Designing a minibinder for a DUF4177 domain protein

The target is a DUF4177 domain-containing protein from Chloroflexota, or possibly one domain of it: MERWEYEITTHTAGEVLKVREELGHPREPQGPDVVYCDTEGMCFFDEAPNPYVEAIVHILNEKGKEGWELVQIAFRQNDFICIWRREV

The starting minibinder: SKRFDFRKFLEEAVDLSDEEAERLLIKKMEESEDGAMEKSWKALGGEGEPSPAQRVFVIQFLLFHLELYRESQ

Modelled complex:
């Protein structure tokens, strides 16, 4: 019978910005880096590397190095919550 | 045709309350004639048409990006 240890972490927008800065993505003076727009004005992050998504992925991967598996992620307006598990 | 412009949304919403920003985002995506919700869902790796719960997820993810924008100003 498998047994699981769980942990919950909360990550703010400020943490994401700090991680982005630590990864060496200096801020450009033109505004947000989170979304790229197509020629029709629709903006999505799927057309190019998004440094905020890269920062979020970095946060997740650091927890993964400690052996944790992400069970669920939930975004709220000011932060996101991760539920982690690992086999004991 | 009416198209959803996320950068323009961020600029309009930066100084709005959280509730006002959510209402504005929902309104702009509903007024869109180019499938903004479906395109956003696919950009997140989603398949097929998003369910009501998946639509809520998309809205919340985009509002989190508004907070990133606010804090980067």
């Amino acid at each position: 019978m498998e047994r699981w240890e769980y942990e919950i972490t909360t990550h703010t927008a400020g943490e994401v910005l700090k991680v982005r800065e630590e990864l060496g993505h200096p801020r450009e003076p033109q505004g947000p880096d989170v979304v790229y727009c197509d020629t029709e004005g629709m903006c999505f992050f799927d057309e190019a590397p998004n440094p905020y998504v890269e920062a979020i992925v970095h946060i997740l991967n650091e927890k993964g190095k400690e052996g944790w598996e992400l069970v669920q992620i939930a975004f709220r307006q000011n932060d996101f919550i991760c539920i982690w598990r690992r086999e004991v | 045709s009416k198209r959803f412009d996320f950068r323009k949304f961020l600029e309009e919403a930066v100084d709005l309350s959280d509730e006002e920003a959510e209402r504005l985002l929902i309104k702009k995506m509903e007024e869109s004639e180019d499938g903004a919700m479906e395109k956003s869902w696919k950009a997140l790796g989603g398949e097929g048409e998003p369910s009501p719960a998946q639509r809520v997820f998309v809205i919340q993810f985009l509002l989190f990006h508004l907070e990133l924008y606010r804090e980067s100003q």

Every structure and outcome here is computed, so "better" and "worse" describe predictions, not measured affinities.

Step 1. A43->S in the binder's third helix and H65->F in its fourth together probably improve binding, by the model's estimate. H65 touches the target's V34, while F65 keeps that contact and adds Y52. A nonpolar ring plausibly suits these greasy neighbors better than histidine does. S43 gives up alanine's contact with the target's F44 and only grazes F45 and D46. Neither swap is tested alone, and both go forward into the current lead.

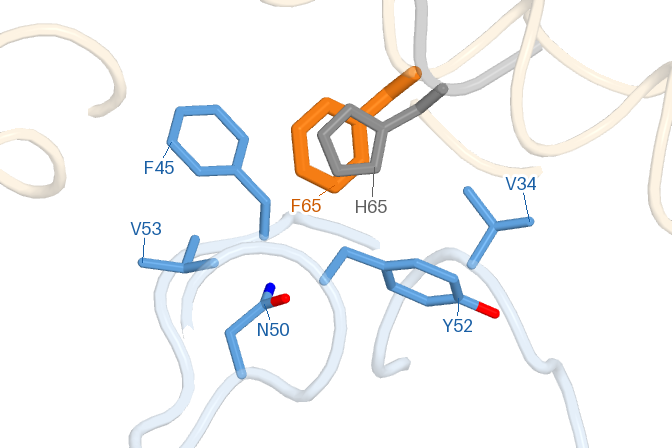
H65->F near the target's V34, Y52 and V53, with the old side chain gray, the new one orange and target residues blue. Dashes in these pictures mark polar contacts in a single prediction; the discussion ignores those that don't recur across predictions.

Step 2. The R3->V variant, changed in the binder's N-terminal loop, is expected to bind about as well as the current lead. R3 forms a salt bridge with the target's E40 in the starting design, but in the current lead it only brushes that residue. Valine likewise skims E40 and G41, so there seems little to lose or gain. R3 stays.

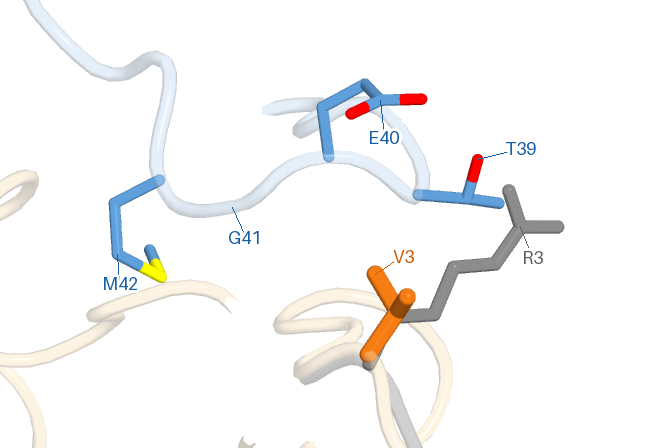
R3->V beside the target's E40 and G41.

Step 3. With L63->Q and F64->E, both in helix 4, the variant is predicted to bind far worse. In the current lead, L63 rests on the target's Q77, and F64 nestles among T12, A13, V16, F75, N78, D79 and F80. The variant has no reliable pose, so its contacts are unknown. Burying a negative charge among largely nonpolar side chains, close to the target's D79, is a likely problem, though Q63 may contribute. Both swaps are dropped.

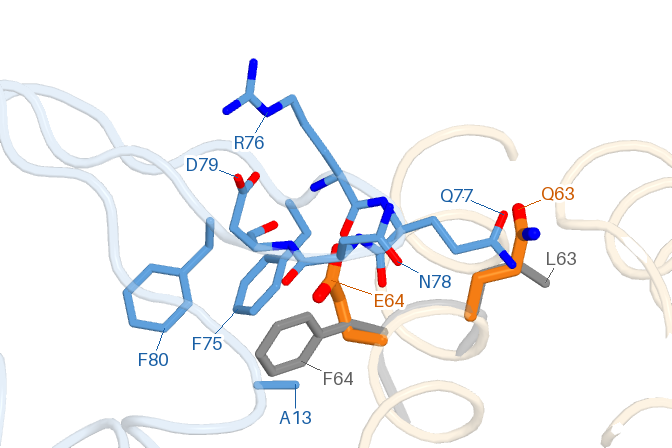
L63->Q and F64->E, overlaid on the current lead's pose, near the target's F75, Q77, D79 and F80.

Step 4. Under F64->H and L68->F, one turn apart on helix 4, the predicted interaction suffers badly. L68 normally lies against the target's A13, V16, L17 and Y52, next to the pocket holding the binder's F64. The model cannot place this variant with confidence. Histidine is smaller and more polar than the ring it replaces, and phenylalanine may be too bulky for leucine's spot. The current lead stands.

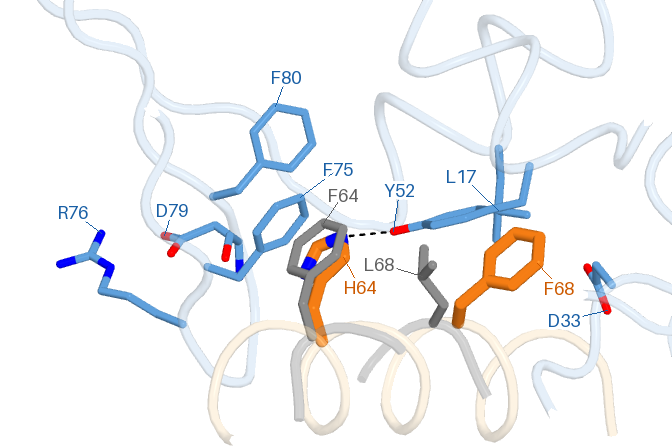
F64->H and L68->F among the target's L17, Y52, F75 and F80.

Step 5. F64->L and F65->L, side by side in helix 4, probably impair binding severely, according to the model. No dependable pose emerges to replace F64's fit in its pocket or F65's contacts with the target's V34 and Y52. Both positions remain hydrophobic, which suggests that greasiness is not enough and that at least one needs the size or flat face of a ring. Neither swap is kept.

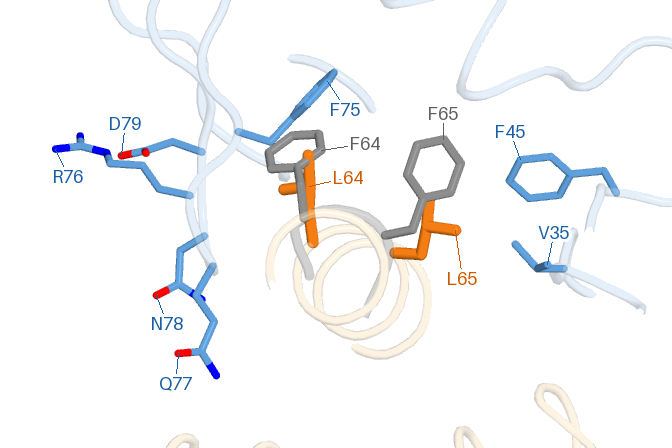
F64->L and F65->L with the target's V35, F45, F75 and D79.

Step 6. The variant with L62->Q and E67->D in helix 4 is expected to bind less tightly than the current lead. Position 62 has no steady target contact either way, and D67 touches the target's A13 and N78 just as E67 does. Nearby, the binder's E71 loses its hydrogen bond to the backbone of the target's G14. That loss may matter, as may aspartate's weaker preference for helices. The current lead is unchanged.

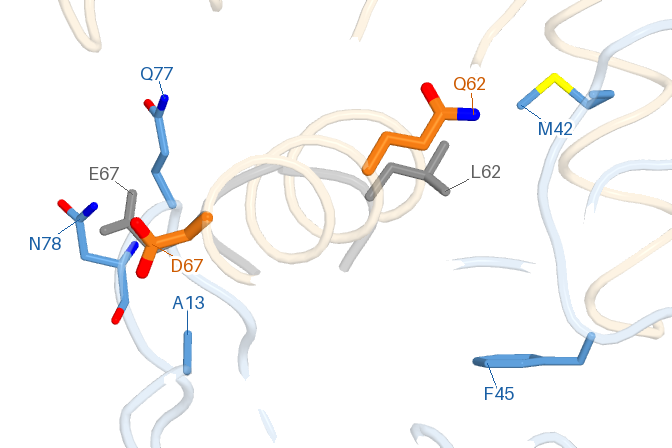
L62->Q and E67->D near the target's A13, F45 and N78.

Step 7. Combining L44->K in helix 3 with F65->A in helix 4 gives a variant predicted to bind much worse. L44 leans on the target's F45, whereas K44 barely reaches D38. A65 holds neither of the ring's contacts with the target's V34 and Y52. The binder shifts, bringing its L62 onto the target's V35 and letting its S72 hydrogen-bond to Y52. These gains apparently cannot replace two hydrophobic side chains, and the pair is discarded.

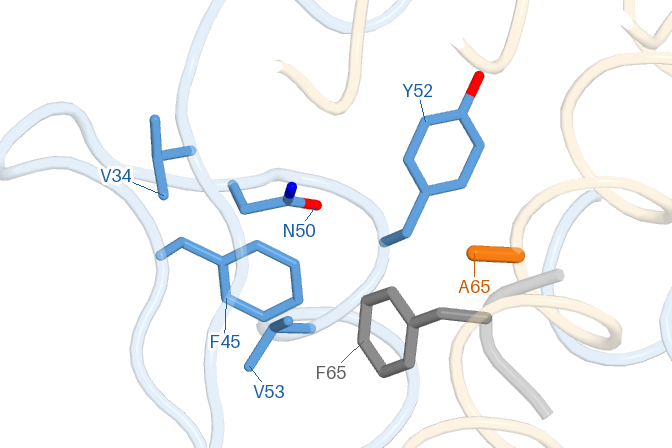
F65->A facing the target's V34, Y52 and V53.

Step 8. With F61->Y and E71->Q in helix 4, the modelled interaction benefits. Y61 stays on the target's F75 but leaves F45, and Q71 keeps the hydrogen bond to the G14 backbone while letting go of A13. Elsewhere, the binder's F57 gains the target's I73, and its F65 gains V53 and I56, although its L44 and L63 lose F45 and Q77 respectively. Closer hydrophobic packing along helix 4 may explain the improvement, but neither swap can be credited alone. Both join the current lead.

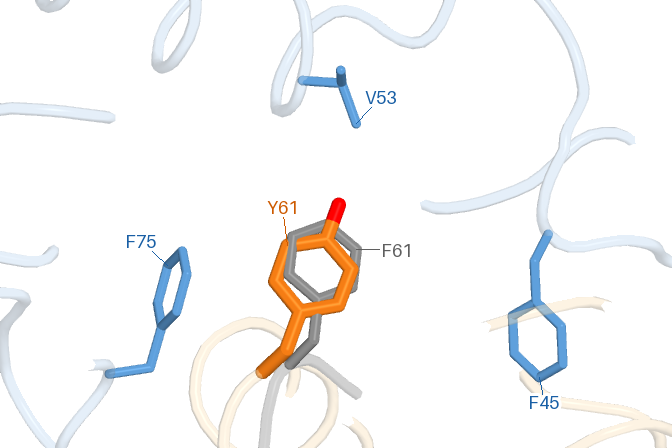
F61->Y among the target's F45, V53 and F75.

Step 9. Q60->I and Q71->M, both in helix 4, probably weaken binding a great deal in the prediction. I60 retains the target's F75 and adds R76. M71 touches A13, G14 and L17, but its side chain cannot replace glutamine's hydrogen bond to G14. The pose moves: the binder's L63 regains the target's Q77, while its L62 comes off F45 and its F65 off I56. The extra nonpolar contact seems to come at the cost of the existing fit, so both glutamines remain.

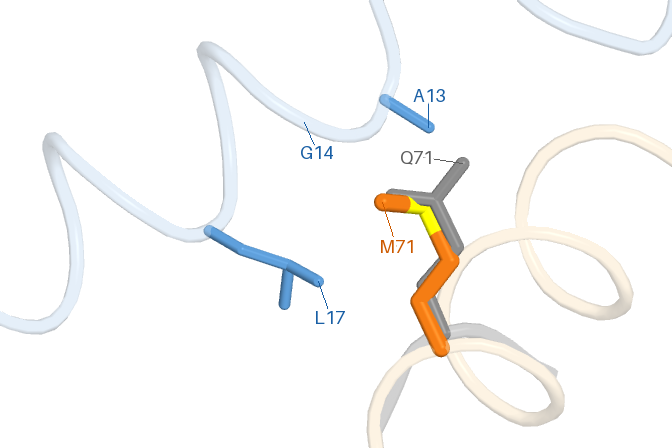
Q71->M beside the target's A13, G14 and L17.

Step 10. The D18->Y variant, changed in helix 2, should bind more tightly than the current lead, the model predicts. Both residues pack against the target's Q77, and the only other difference is that the binder's F64 loses touch with the target's T12. The contacts alone do not explain the gain. Tyrosine may offer the glutamine a broader surface, or removing a negative charge may help against this acidic target. The variant becomes the current lead.

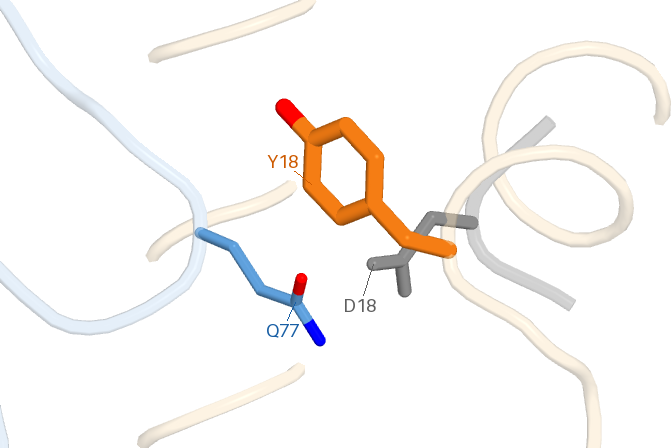
D18->Y next to the target's Q77.

Step 11. With R7->E in helix 1 and E67->Y in helix 4, the variant is computed to bind far worse. R7 forms a salt bridge with the target's D33, whereas E7 carries the same charge as that aspartate and only grazes P32. Y67 adds the target's A13 and Q77 to glutamate's contact with N78. The charge reversal is a natural suspect, but the bulky tyrosine may share the blame. Neither goes forward.

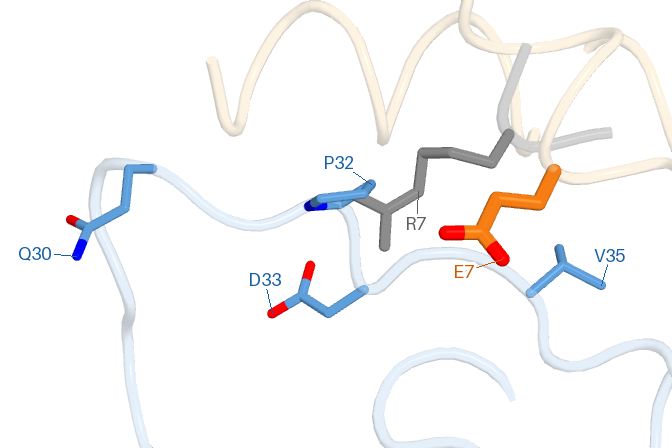
R7->E near the target's P32 and D33.

Step 12. After F6->I in helix 1 and R70->Y in helix 4, the predicted interaction suffers. F6 sits on the target's V34, while I6 meets V35 and F44 in a shifted pose. R70 hardly touches the target's Q77, and Y70 finds no lasting contact. The branched isoleucine may seat helix 1 less well than a flat ring does, though the two swaps are not separated. The current lead holds.

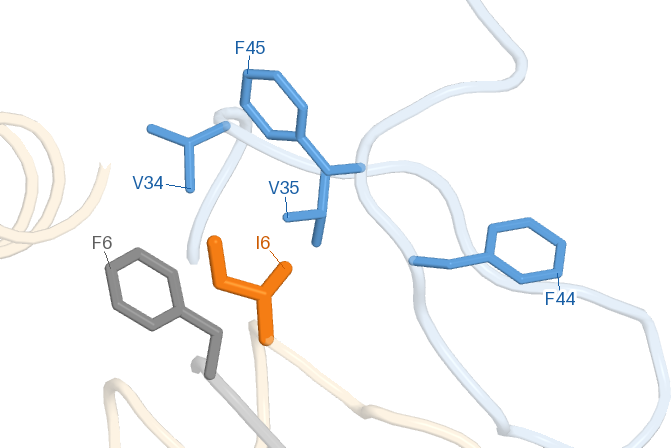
F6->I among the target's V34, V35 and F44.

Step 13. Y61->I and F64->Y in helix 4 probably impair binding sharply, going by the model. I61 still touches the target's F75, and Y64 keeps most of the pocket but loses V16. The binder's F57 also loses the target's I73 and its F65 loses Y52, while its S43 picks up F44. The pocket may have little room for a polar hydroxyl, and losing the ring at 61 could loosen the surrounding packing. Both swaps are set aside.

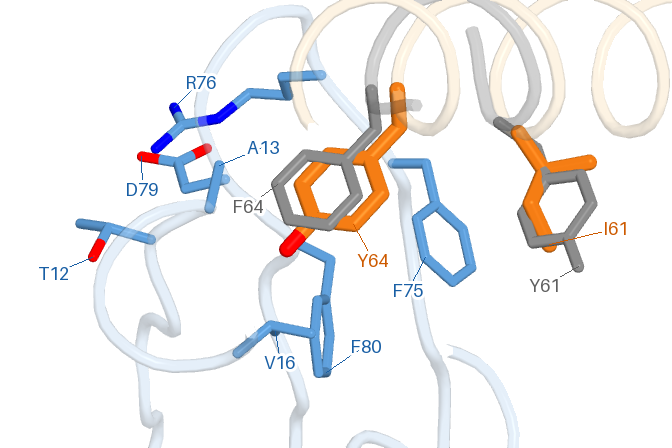
Y61->I and F64->Y with the target's A13, V16, F75 and F80.

Step 14. The Y61->T variant, again in helix 4, is expected to bind less tightly than the current lead. Threonine still reaches the target's F75, but the pose shifts, and the binder's R7 trades its salt bridge with the target's D33 for contact with Y36. Together with the isoleucine result, this suggests that a ring here holds the binder in place better than a short, branched side chain. Y61 stays.

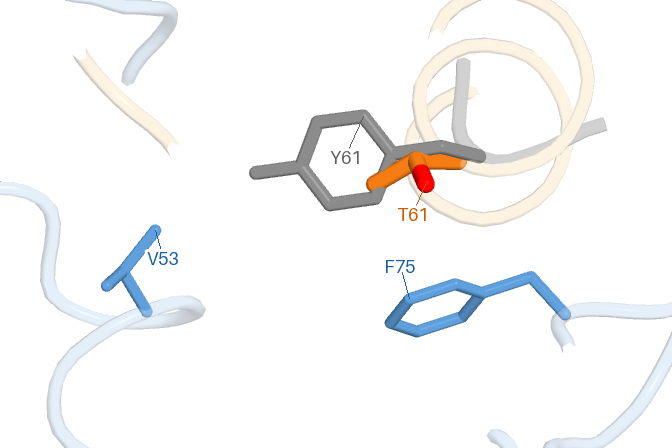
Y61->T near the target's V53 and F75.

Step 15. With E67->H alone in helix 4, the variant is predicted to bind worse. Histidine keeps the contact with the target's N78 and adds A13, yet the binder's R7 again loses its salt bridge to the target's D33. The local contacts do not explain that distant effect. Since the aspartate and tyrosine variants also fall behind, glutamate's length and flexibility may suit this spot, and it is retained.

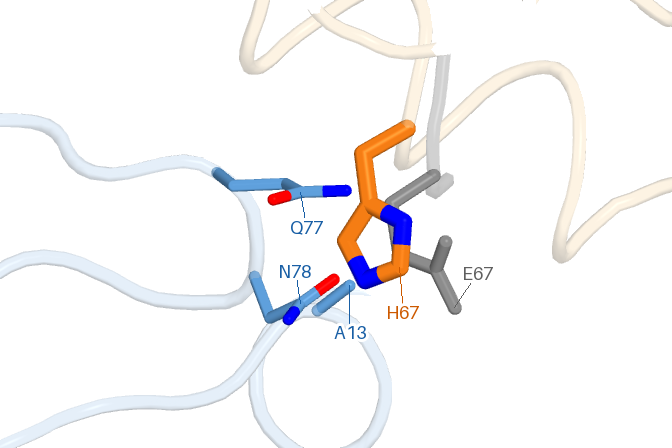
E67->H beside the target's A13, Q77 and N78.

Step 16. With S43->D in helix 3 and L68->R in helix 4, the modelled interaction suffers heavily. S43 has no steady target contact, whereas L68 is surrounded by the target's A13, V16, L17, P32 and Y52. The variant yields no trustworthy pose. Like phenylalanine earlier, arginine may be too large for this site, and it also brings a charge into nonpolar surroundings. D43 is not tested alone, and neither swap is kept.

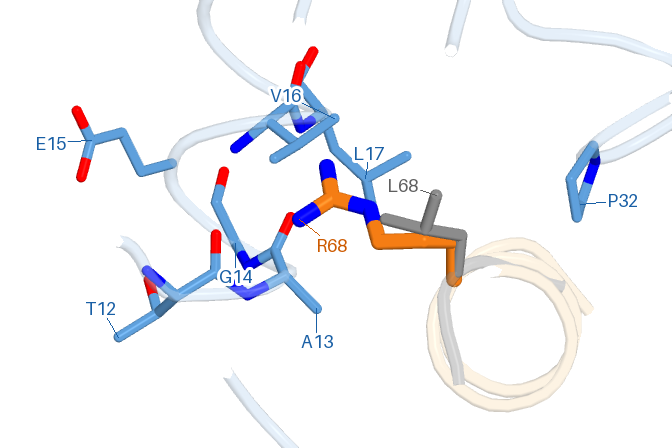
L68->R, overlaid on the current lead's pose, among the target's A13, V16, L17 and P32.

The best design overall comes from step 10 and carries D18->Y, A43->S, F61->Y, H65->F and E71->Q. It has a confidently modelled interface and is predicted to bind far better than the start.

Its sequence: SKRFDFRKFLEEAVDLSYEEAERLLIKKMEESEDGAMEKSWKSLGGEGEPSPAQRVFVIQYLLFFLELYRQSQ

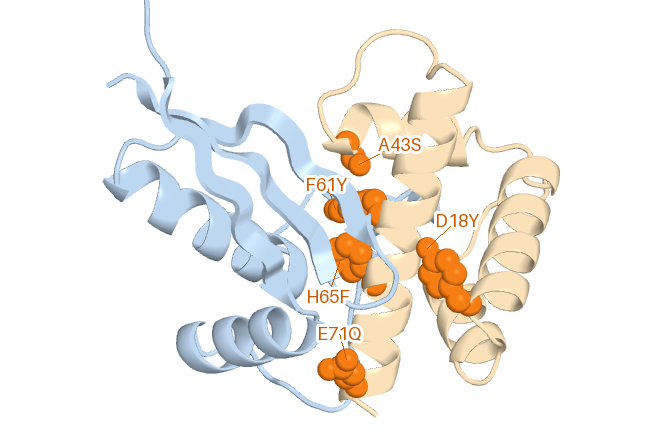
The final complex, with the target pale blue, the binder pale orange and side chains that differ from the start shown as orange spheres.

For this target, the predictions favor a hydrophobic face on the binder's fourth helix. They favor phenylalanine at 64 in the pocket around the target's A13, V16, F75 and F80, phenylalanine at 65 against Y52, V53 and I56, and leucine at 68 beside V16, L17 and P32. Every variant replacing one of these fares far worse, although each also carries a second swap. The binder's F57, Q60 and Y61 cover the target's F75, with a ring preferred at 61, and its Y69 rests on the target's P32.

Around that core, the predictions favor tyrosine at 18 against the target's Q77, glutamate at 67 by N78, arginine at 7 paired with D33, and phenylalanine at 6 on V34. Position 3 looks tolerant. They argue against charged or polar groups in the hydrophobic pockets, against shrinking the rings, and against adding contacts that disturb the pose or the salt bridge to the target's D33.